How can a small protein grip a surface of strands and loops, where backbone groups need hydrogen-bond partners and greasy side chains lie among charged ones? That is the problem posed by this site on an antibiotic acetyltransferase from Nibribacter ruber. All structures and binding effects here come from computation, not experiment.

Target: MAGEDPDIFSKGDIVIGNDVWIGAHSIVLSGVTIGNGAIIGANSVVTKDLPPYSIAVGTPAKVIKYRFEPEIIEKLQQIQWWNWDKDKFNKNRQLFQGKLTTDKLDTLV

Starting 72-residue minibinder: SSEYSVVFRDPDTNEELRITFRDDDGTRVLEIDSDLPITISNAGGTLDVEWADHTYRVTFDEDGKPTVERID

Structure prediction before any mutation:
């Protein structure tokens, strides 16, 4: 084996984080980084970087809102839930059920 | 230009997901063609794609060609 596992996401052409939601019939152009937890609406063309936990729509896609208040987003980036193993994710599943609050983020197991 | 596509088909609904990785004269494009939303997570060189209540793992060989395995 040449030892290389070249995919579009590791070559710097398009970088997609974790838990990225992409609506139907959407396109992402090269050179774009899509932050963790971002949501891309249907029929969107993403031409610029999207911040973590943003919601973007349109052609070209524009951020119309964020999923959470800035304090919550900061805490999510700190805990790096995308690195959790299956057991830790399952033990803390309630974090993602219902409204996400700082109290839930402070009581992770 | 080069192009690779991965096609997923839900046997119960006949819905189809097509993910196309295309290089249009140096511009790389990821195109998602589905009537249903998807969730993508990058797992260190592989992609976990959630679509139609199933989870698929996409891996790439040394030429960049994708292969798909259902993992749920």
């Amino acid at each position: 084996m040449a030892g290389e596992d070249p995919d579009i996401f590791s070559k710097g052409d398009i970088v997609i984080g974790n838990d990225v939601w992409i609506g139907a019939h959407s396109i992402v152009l090269s050179g774009v980084t899509i932050g963790n937890g971002a949501i891309i609406g249907a029929n969107s063309v993403v031409t610029k970087d999207l911040p973590p936990y943003s919601i973007a729509v349109g052609t070209p896609a524009k951020v119309i809102k964020y999923r959470f208040e800035p304090e919550i987003i900061e805490k999510l980036q700190q805990i790096q839930w995308w690195n959790w193993d299956k057991d830790k994710f399952n033990k803390n599943r309630q974090l993602f059920q219902g409204k996400l609050t700082t109290d839930k983020l402070d009581t992770l197991v | 230009s080069s192009e690779y596509s991965v096609v997923f088909r839900d046997p119960d609904t006949n819905e189809e997901l097509r993910i196309t990785f295309r290089d249009d004269d140096g511009t790389r494009v990821l195109e998602i063609d589905s009537d249903l939303p998807i969730t993508i997570s990058n797992a260190g060189g592989t992609l976990d794609v959630e679509w139609a209540d199933h989870t698929y793992r996409v891996t790439f060989d040394e030429d960049g060609k994708p292969t798909v395995e259902r993992i749920d």

The binder's third and fourth strands pair with the target's backbone. Every swap is made in the binder, and each candidate is compared with the running best, initially the starting design.

## Candidate 1

Q: Binder V29 grazes target I14, I27, V28 and L29, while D33 hydrogen-bonds to target H25. What does V29F+D33L do?

A: It ranks lower, with no reliable pose. Leucine cannot make the aspartate's hydrogen bond, and phenylalanine may crowd the third strand; either could be responsible.

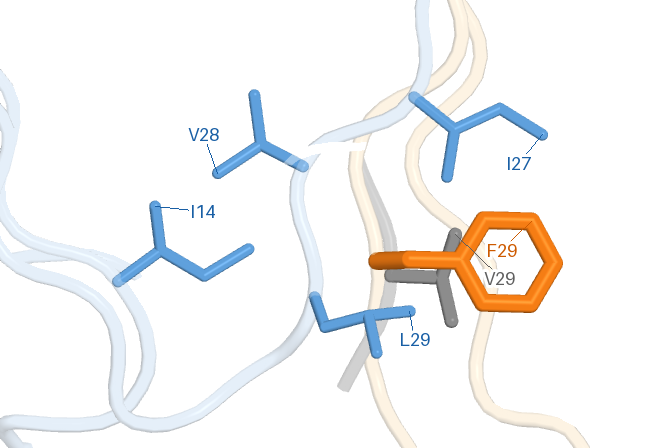
V29F beside target I14, I27, V28 and L29, with the old side chain gray, the new one orange and target residues blue. Dashes in these pictures mark polar contacts in a single prediction; the description keeps to bonds found in a majority of the models.

## Candidate 2

Q: Binder S41 rests on target N18 and hydrogen-bonds to the backbone of D19; G64 has no lasting contact. How does S41A+G64T fare?

A: It is computed to be unfavorable, and its placement is uncertain. Alanine lacks the hydroxyl, while threonine may strain a backbone suited to glycine.

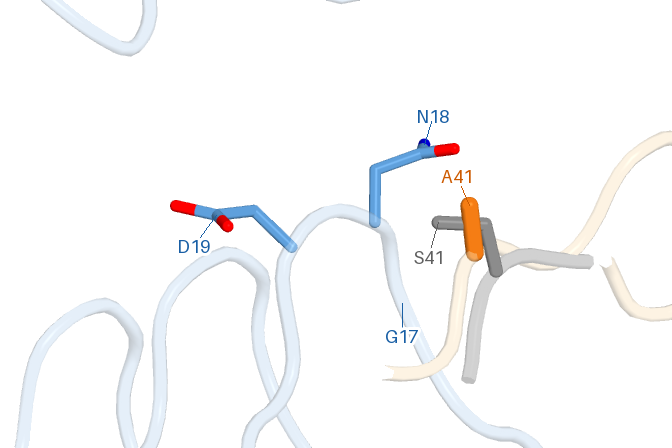
S41A near target G17, N18 and D19.

## Candidate 3

Q: Binder D23 has no steady partner. R28 lies near target K11, forms a salt bridge with D13 and pairs with the backbone of S30. What about D23N+R28P?

A: The pair underperforms in silico and finds no dependable pose. Proline has no backbone NH, so it plausibly disrupts strand pairing.

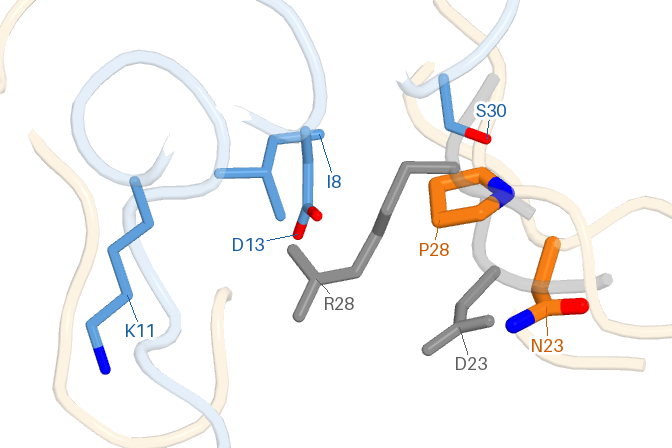
R28P and D23N, with target I8, K11, D13 and S30.

## Candidate 4

Q: Binder D33 bonds to target H25, F60 leans on target F9, and E62 makes no regular contact. What follows from D33H+F60L+E62Y?

A: The trio is predicted to diminish binding, leaving the pose unresolved. Both replacements of D33 have ranked lower, hinting that aspartate suits this spot, but neither came alone.

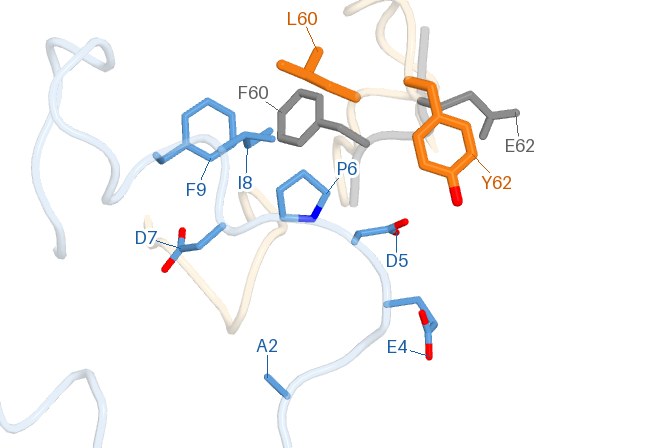
F60L and E62Y beside target P6, D7, I8 and F9.

## Candidate 5

Q: Binder R28 forms its salt bridge with target D13, and L30 touches target F9 while pairing with V28. Where does R28E+L30D rank?

A: It ranks lower, without a trustworthy pose. Glutamate probably repels target D13, and aspartate puts charge on a greasy patch.

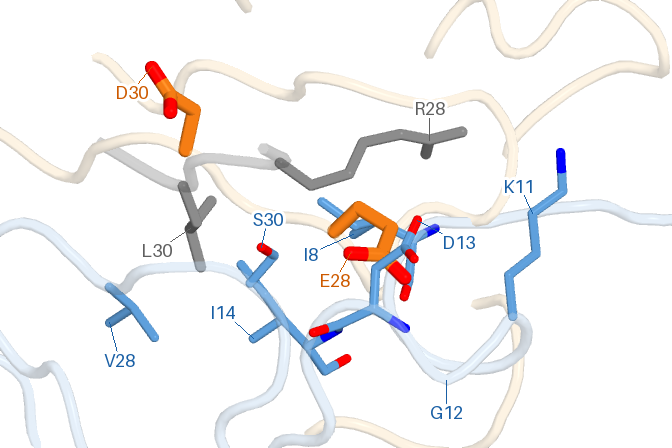
R28E and L30D laid onto the earlier pose, near target D13, I14, V28 and S30.

## Candidate 6

Q: Binder F60 contacts target F9 from the sixth strand, and D63 lies in a loop with no steady partner. What is the effect of F60K+D63V?

A: It ranks about level, so the starting design stays. The pose shifts: K60 forms a salt bridge with target D7, and binder A43 gains a backbone hydrogen bond to target N18. Binder S41 loses its bond to target D19, so gains and losses may cancel.

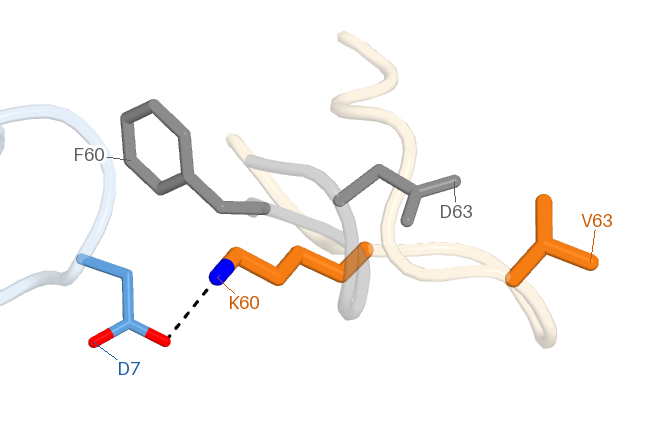
F60K and D63V with target D7, the old binder laid onto the new pose.

## Candidate 7

Q: Binder E31 lies against target I27, and I38 both touches target I22 and pairs with its backbone. How does E31S+I38F compare?

A: It is expected to reduce affinity, and no clear pose emerges. Serine may be too short to cover target I27, or the ring too bulky beside I22.

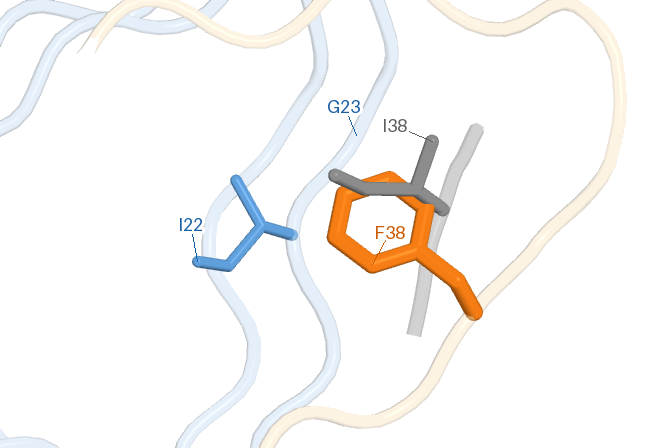
I38F next to target I22 and G23.

## Candidate 8

Q: Binder F8 has no steady contact, and S41 meets target N18 and D19. What does F8M+S41Y bring?

A: It outperforms in silico and becomes the running best. Y41 lies against target N18 and D19 and reaches the helical W81 and W82, while binder N42 gains a hydrogen bond to the backbone of target I16. M8 makes no steady contact, so the added aromatic packing is the likelier cause.

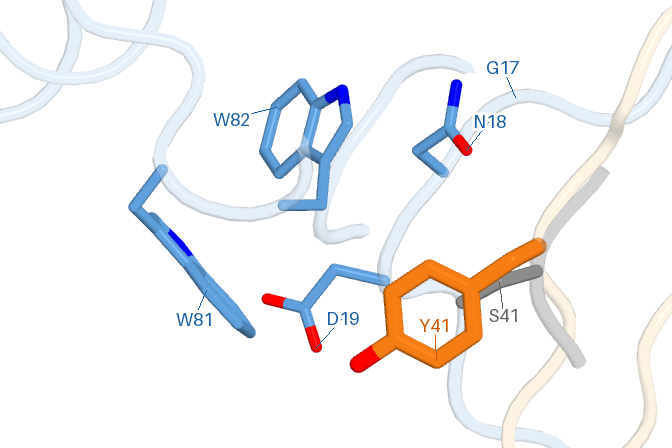
S41Y among target N18, D19, W81 and W82.

## Candidate 9

Q: Binder R28 still holds target D13 and S30, while L47 touches target I8 from the fifth strand. What happens with R28Q+L47Y?

A: The pair is predicted to boost binding and is carried forward. Q28 gives up the salt bridge, hydrogen-bonds to the backbone of target G12 and stays paired with S30. Y47 packs against target F9 and I16 and bonds to the I16 backbone. Both swaps may help by satisfying loop backbone groups.

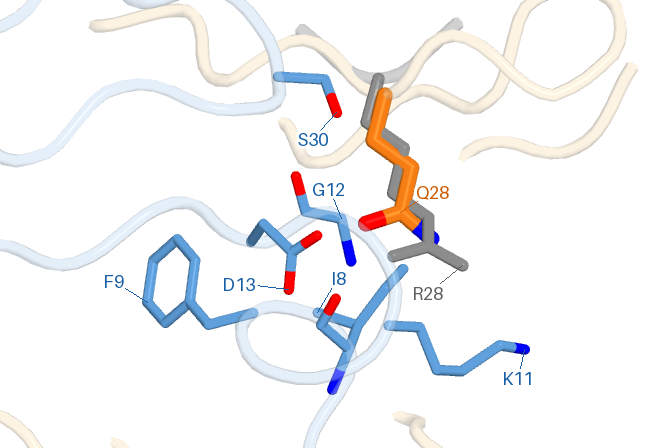
R28Q near target K11, G12, D13 and S30.

## Candidate 10

Q: Binder I38 sits on target I22, and N42 rests on target G17 while bonding to the I16 backbone and N18. How does I38F+N42T do?

A: It ranks far lower. F38 keeps its contacts with target I22, but T42 holds only N18. Despite some new contacts elsewhere, binder I32 loses its backbone bond to target H25, and E31 leaves target I27. Threonine seems too short to reach the I16 backbone, and the ring may displace the neighboring strand.

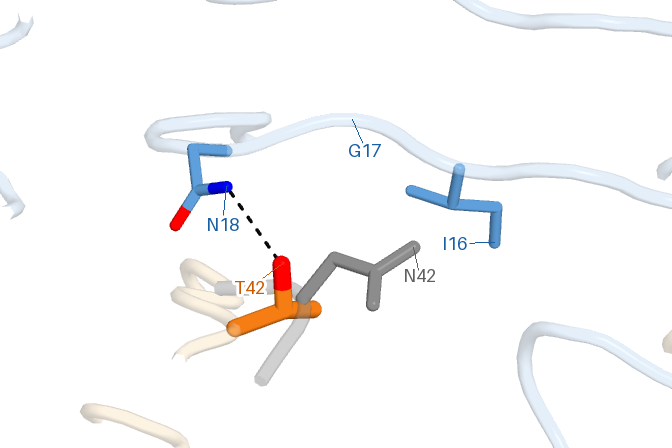
N42T beside target I16, G17 and N18.

## Candidate 11

Q: Binder I38 contacts target I22; Y41 covers target N18, D19, W81 and W82; G64 brushes target P6 and I8. What of I38F+Y41S+G64Y?

A: It underperforms heavily in silico, with no credible pose. Serine presumably forfeits the tryptophan packing, though either added ring could also interfere.

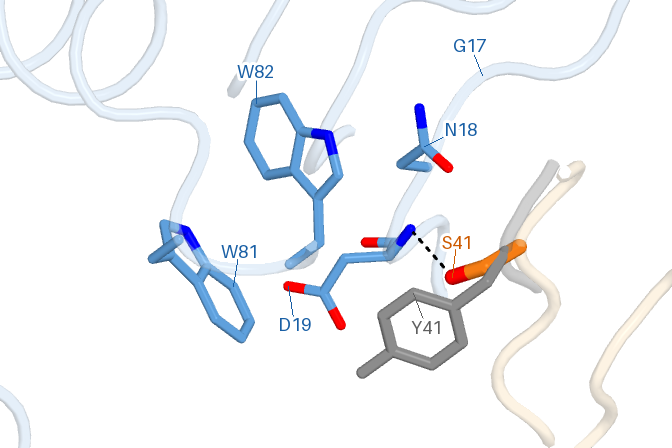
Y41S with target N18, D19, W81 and W82.

## Candidate 12

Q: Binder S34 makes a backbone hydrogen bond to target H25, and I40 touches target I16 and I22 while pairing with D19 and V20. What does S34N+I40T do?

A: A large loss of affinity is expected, and the pose is undetermined. Threonine places a hydroxyl between two target isoleucines, a likely cost, although N34 may contribute.

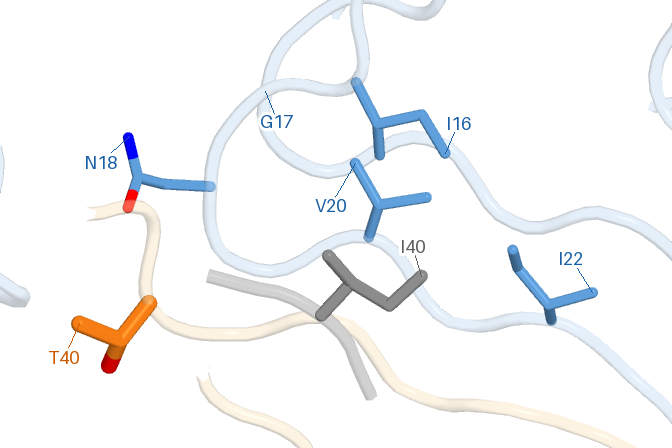
I40T laid onto the earlier pose, near target I16, V20 and I22.

## Candidate 13

Q: Binder I38 adjoins target I22, and F60 now lies on target P6, D7 and I8. How does I38W+F60M rank?

A: It ranks much lower and cannot be placed with confidence. Every aromatic tried at binder position 38 has accompanied a drop, suggesting limited room, though none was tested alone.

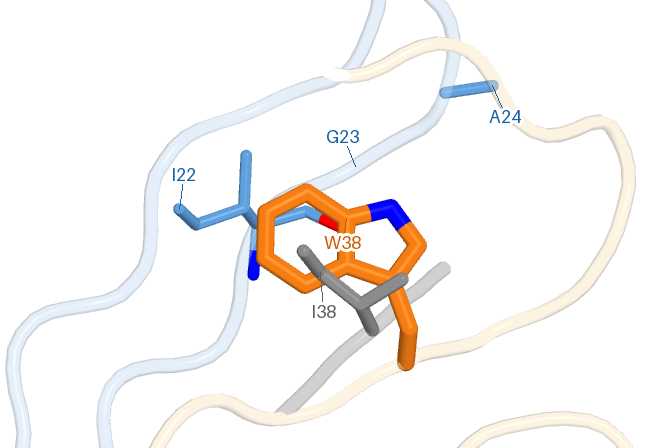
I38W laid onto the earlier pose, by target I22, G23 and A24.

## Candidate 14

Q: Binder T27 skims target S30, I38 touches target I22, and I40 touches target I16 and I22. What comes of T27D+I38L+I40V?

A: The set is computed to be favorable and becomes the running best. L38 retains target I22, V40 retains I16, and both keep their backbone pairing. D27 has no steady contact, while binder L30 picks up target I14. Modest aliphatic side chains appear to fit, but these small changes do not clearly explain the gain.

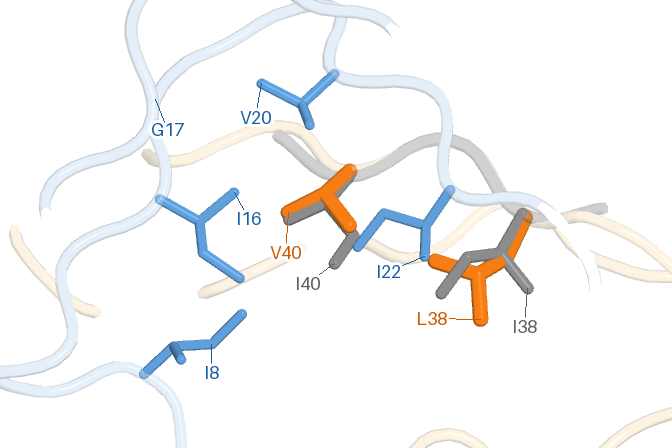
I40V and I38L against target I16, V20 and I22.

## Candidate 15

Q: Binder P37 rests on target W21, and N42 engages target I16, G17 and N18. What is the result of P37Y+N42R?

A: It is predicted to diminish binding sharply, with no settled pose. Like threonine, arginine may fail to reproduce the asparagine's bond to the target backbone. Removing proline could also loosen the binder's loop.

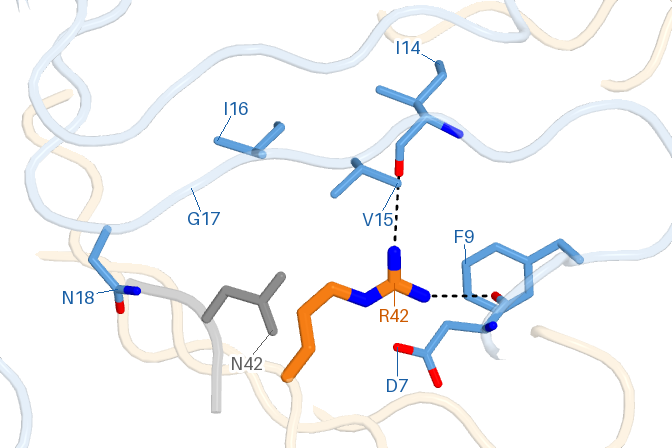
N42R near target I16, G17 and N18.

## Candidate 16

Q: Neither binder S2 nor N14 touches the target consistently. What does S2R+N14G do?

A: Predicted binding is essentially unchanged, and the running best stays. R2 only grazes target I8 and G14 has no steady partner, so both are probably too peripheral to matter.

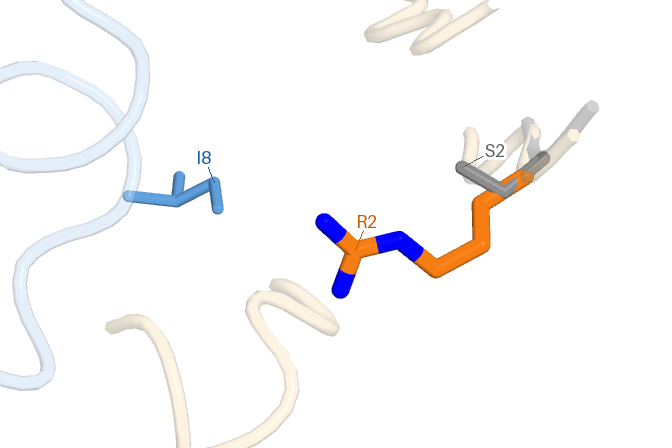
S2R near target I8.

## Candidate 17

Q: Binder T39 lies on target D19, and T46 has no lasting contact. How does T39V+T46S fare?

A: It is expected to enhance affinity, and both swaps are kept. V39 touches target W21 as well as D19, although binder P37 leaves W21 and L30 leaves target I14. S46 makes no steady contact. A methyl in place of the hydroxyl at position 39 probably suits the tryptophan ring.

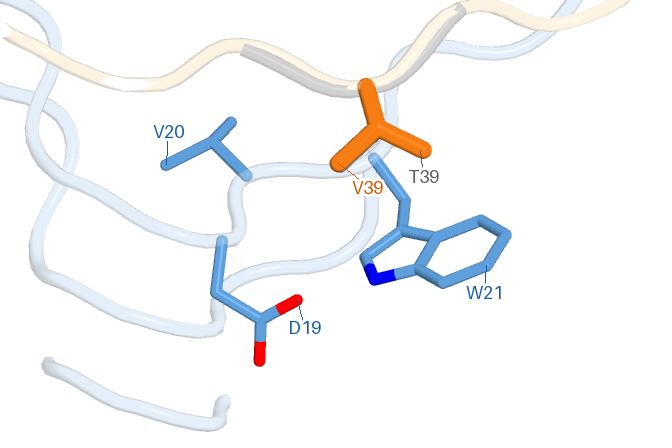
T39V beside target D19, V20 and W21.

## Candidate 18

Q: Binder L30 touches and pairs with target V28, while I32 pairs with target H25 and S26 through its backbone. What does L30W+I32F do?

A: It outperforms in silico and is carried forward. Backbone pairing persists, W30 covers target I14 and I16, and F32 covers I16 and I22. Binder G26 and Q28 add backbone hydrogen bonds to target S30. The larger rings likely fill space over the isoleucines, though their separate effects are unknown.

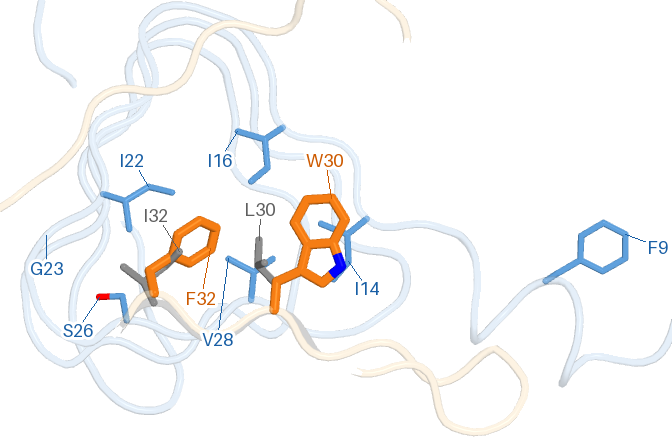
I32F and L30W among target I14, I16, I22 and V28.

## What the target wants

Candidate 18 is the overall best, ranking far above the start with a confidently predicted interface. It carries F8M+T27D+R28Q+L30W+I32F+I38L+T39V+I40V+S41Y+T46S+L47Y.

Final binder: SSEYSVVMRDPDTNEELRITFRDDDGDQVWEFDSDLPLVVYNAGGSYDVEWADHTYRVTFDEDGKPTVERID

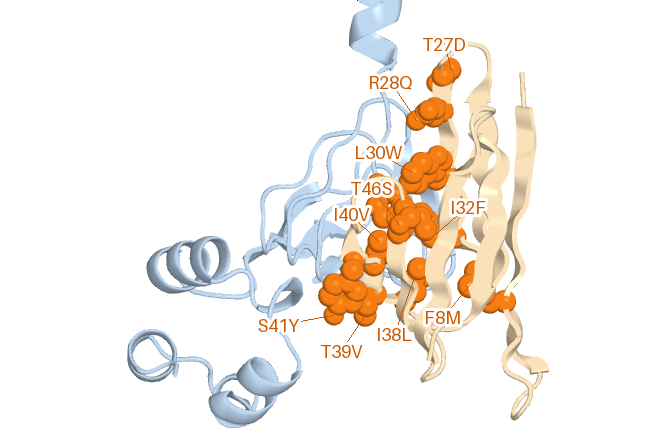
The final complex, with the target pale blue, the binder pale orange and side chains that differ from the start as orange spheres.

The predictions favor two paired strands: binder positions 28, 30 and 32 along target S30, V28, S26 and H25, and positions 38 and 40 along target I22, V20 and D19. Over the target's greasy I14, I16 and I22, they favor aromatics at binder 30 and 32 and modest aliphatics at 38 and 40. Binder V39 suits target W21, and Y41 reaches target W81 and W82. Binder Q28, N42 and Y47 supply hydrogen bonds to the target's loop backbone, while S34 and D35 hold target H25.

The predictions disfavor proline or glutamate at binder 28, aspartate at 30, aromatics at 38, threonine at 40, and the replacements tried for D33 and N42. Because the swaps always came in groups, these preferences remain inferences.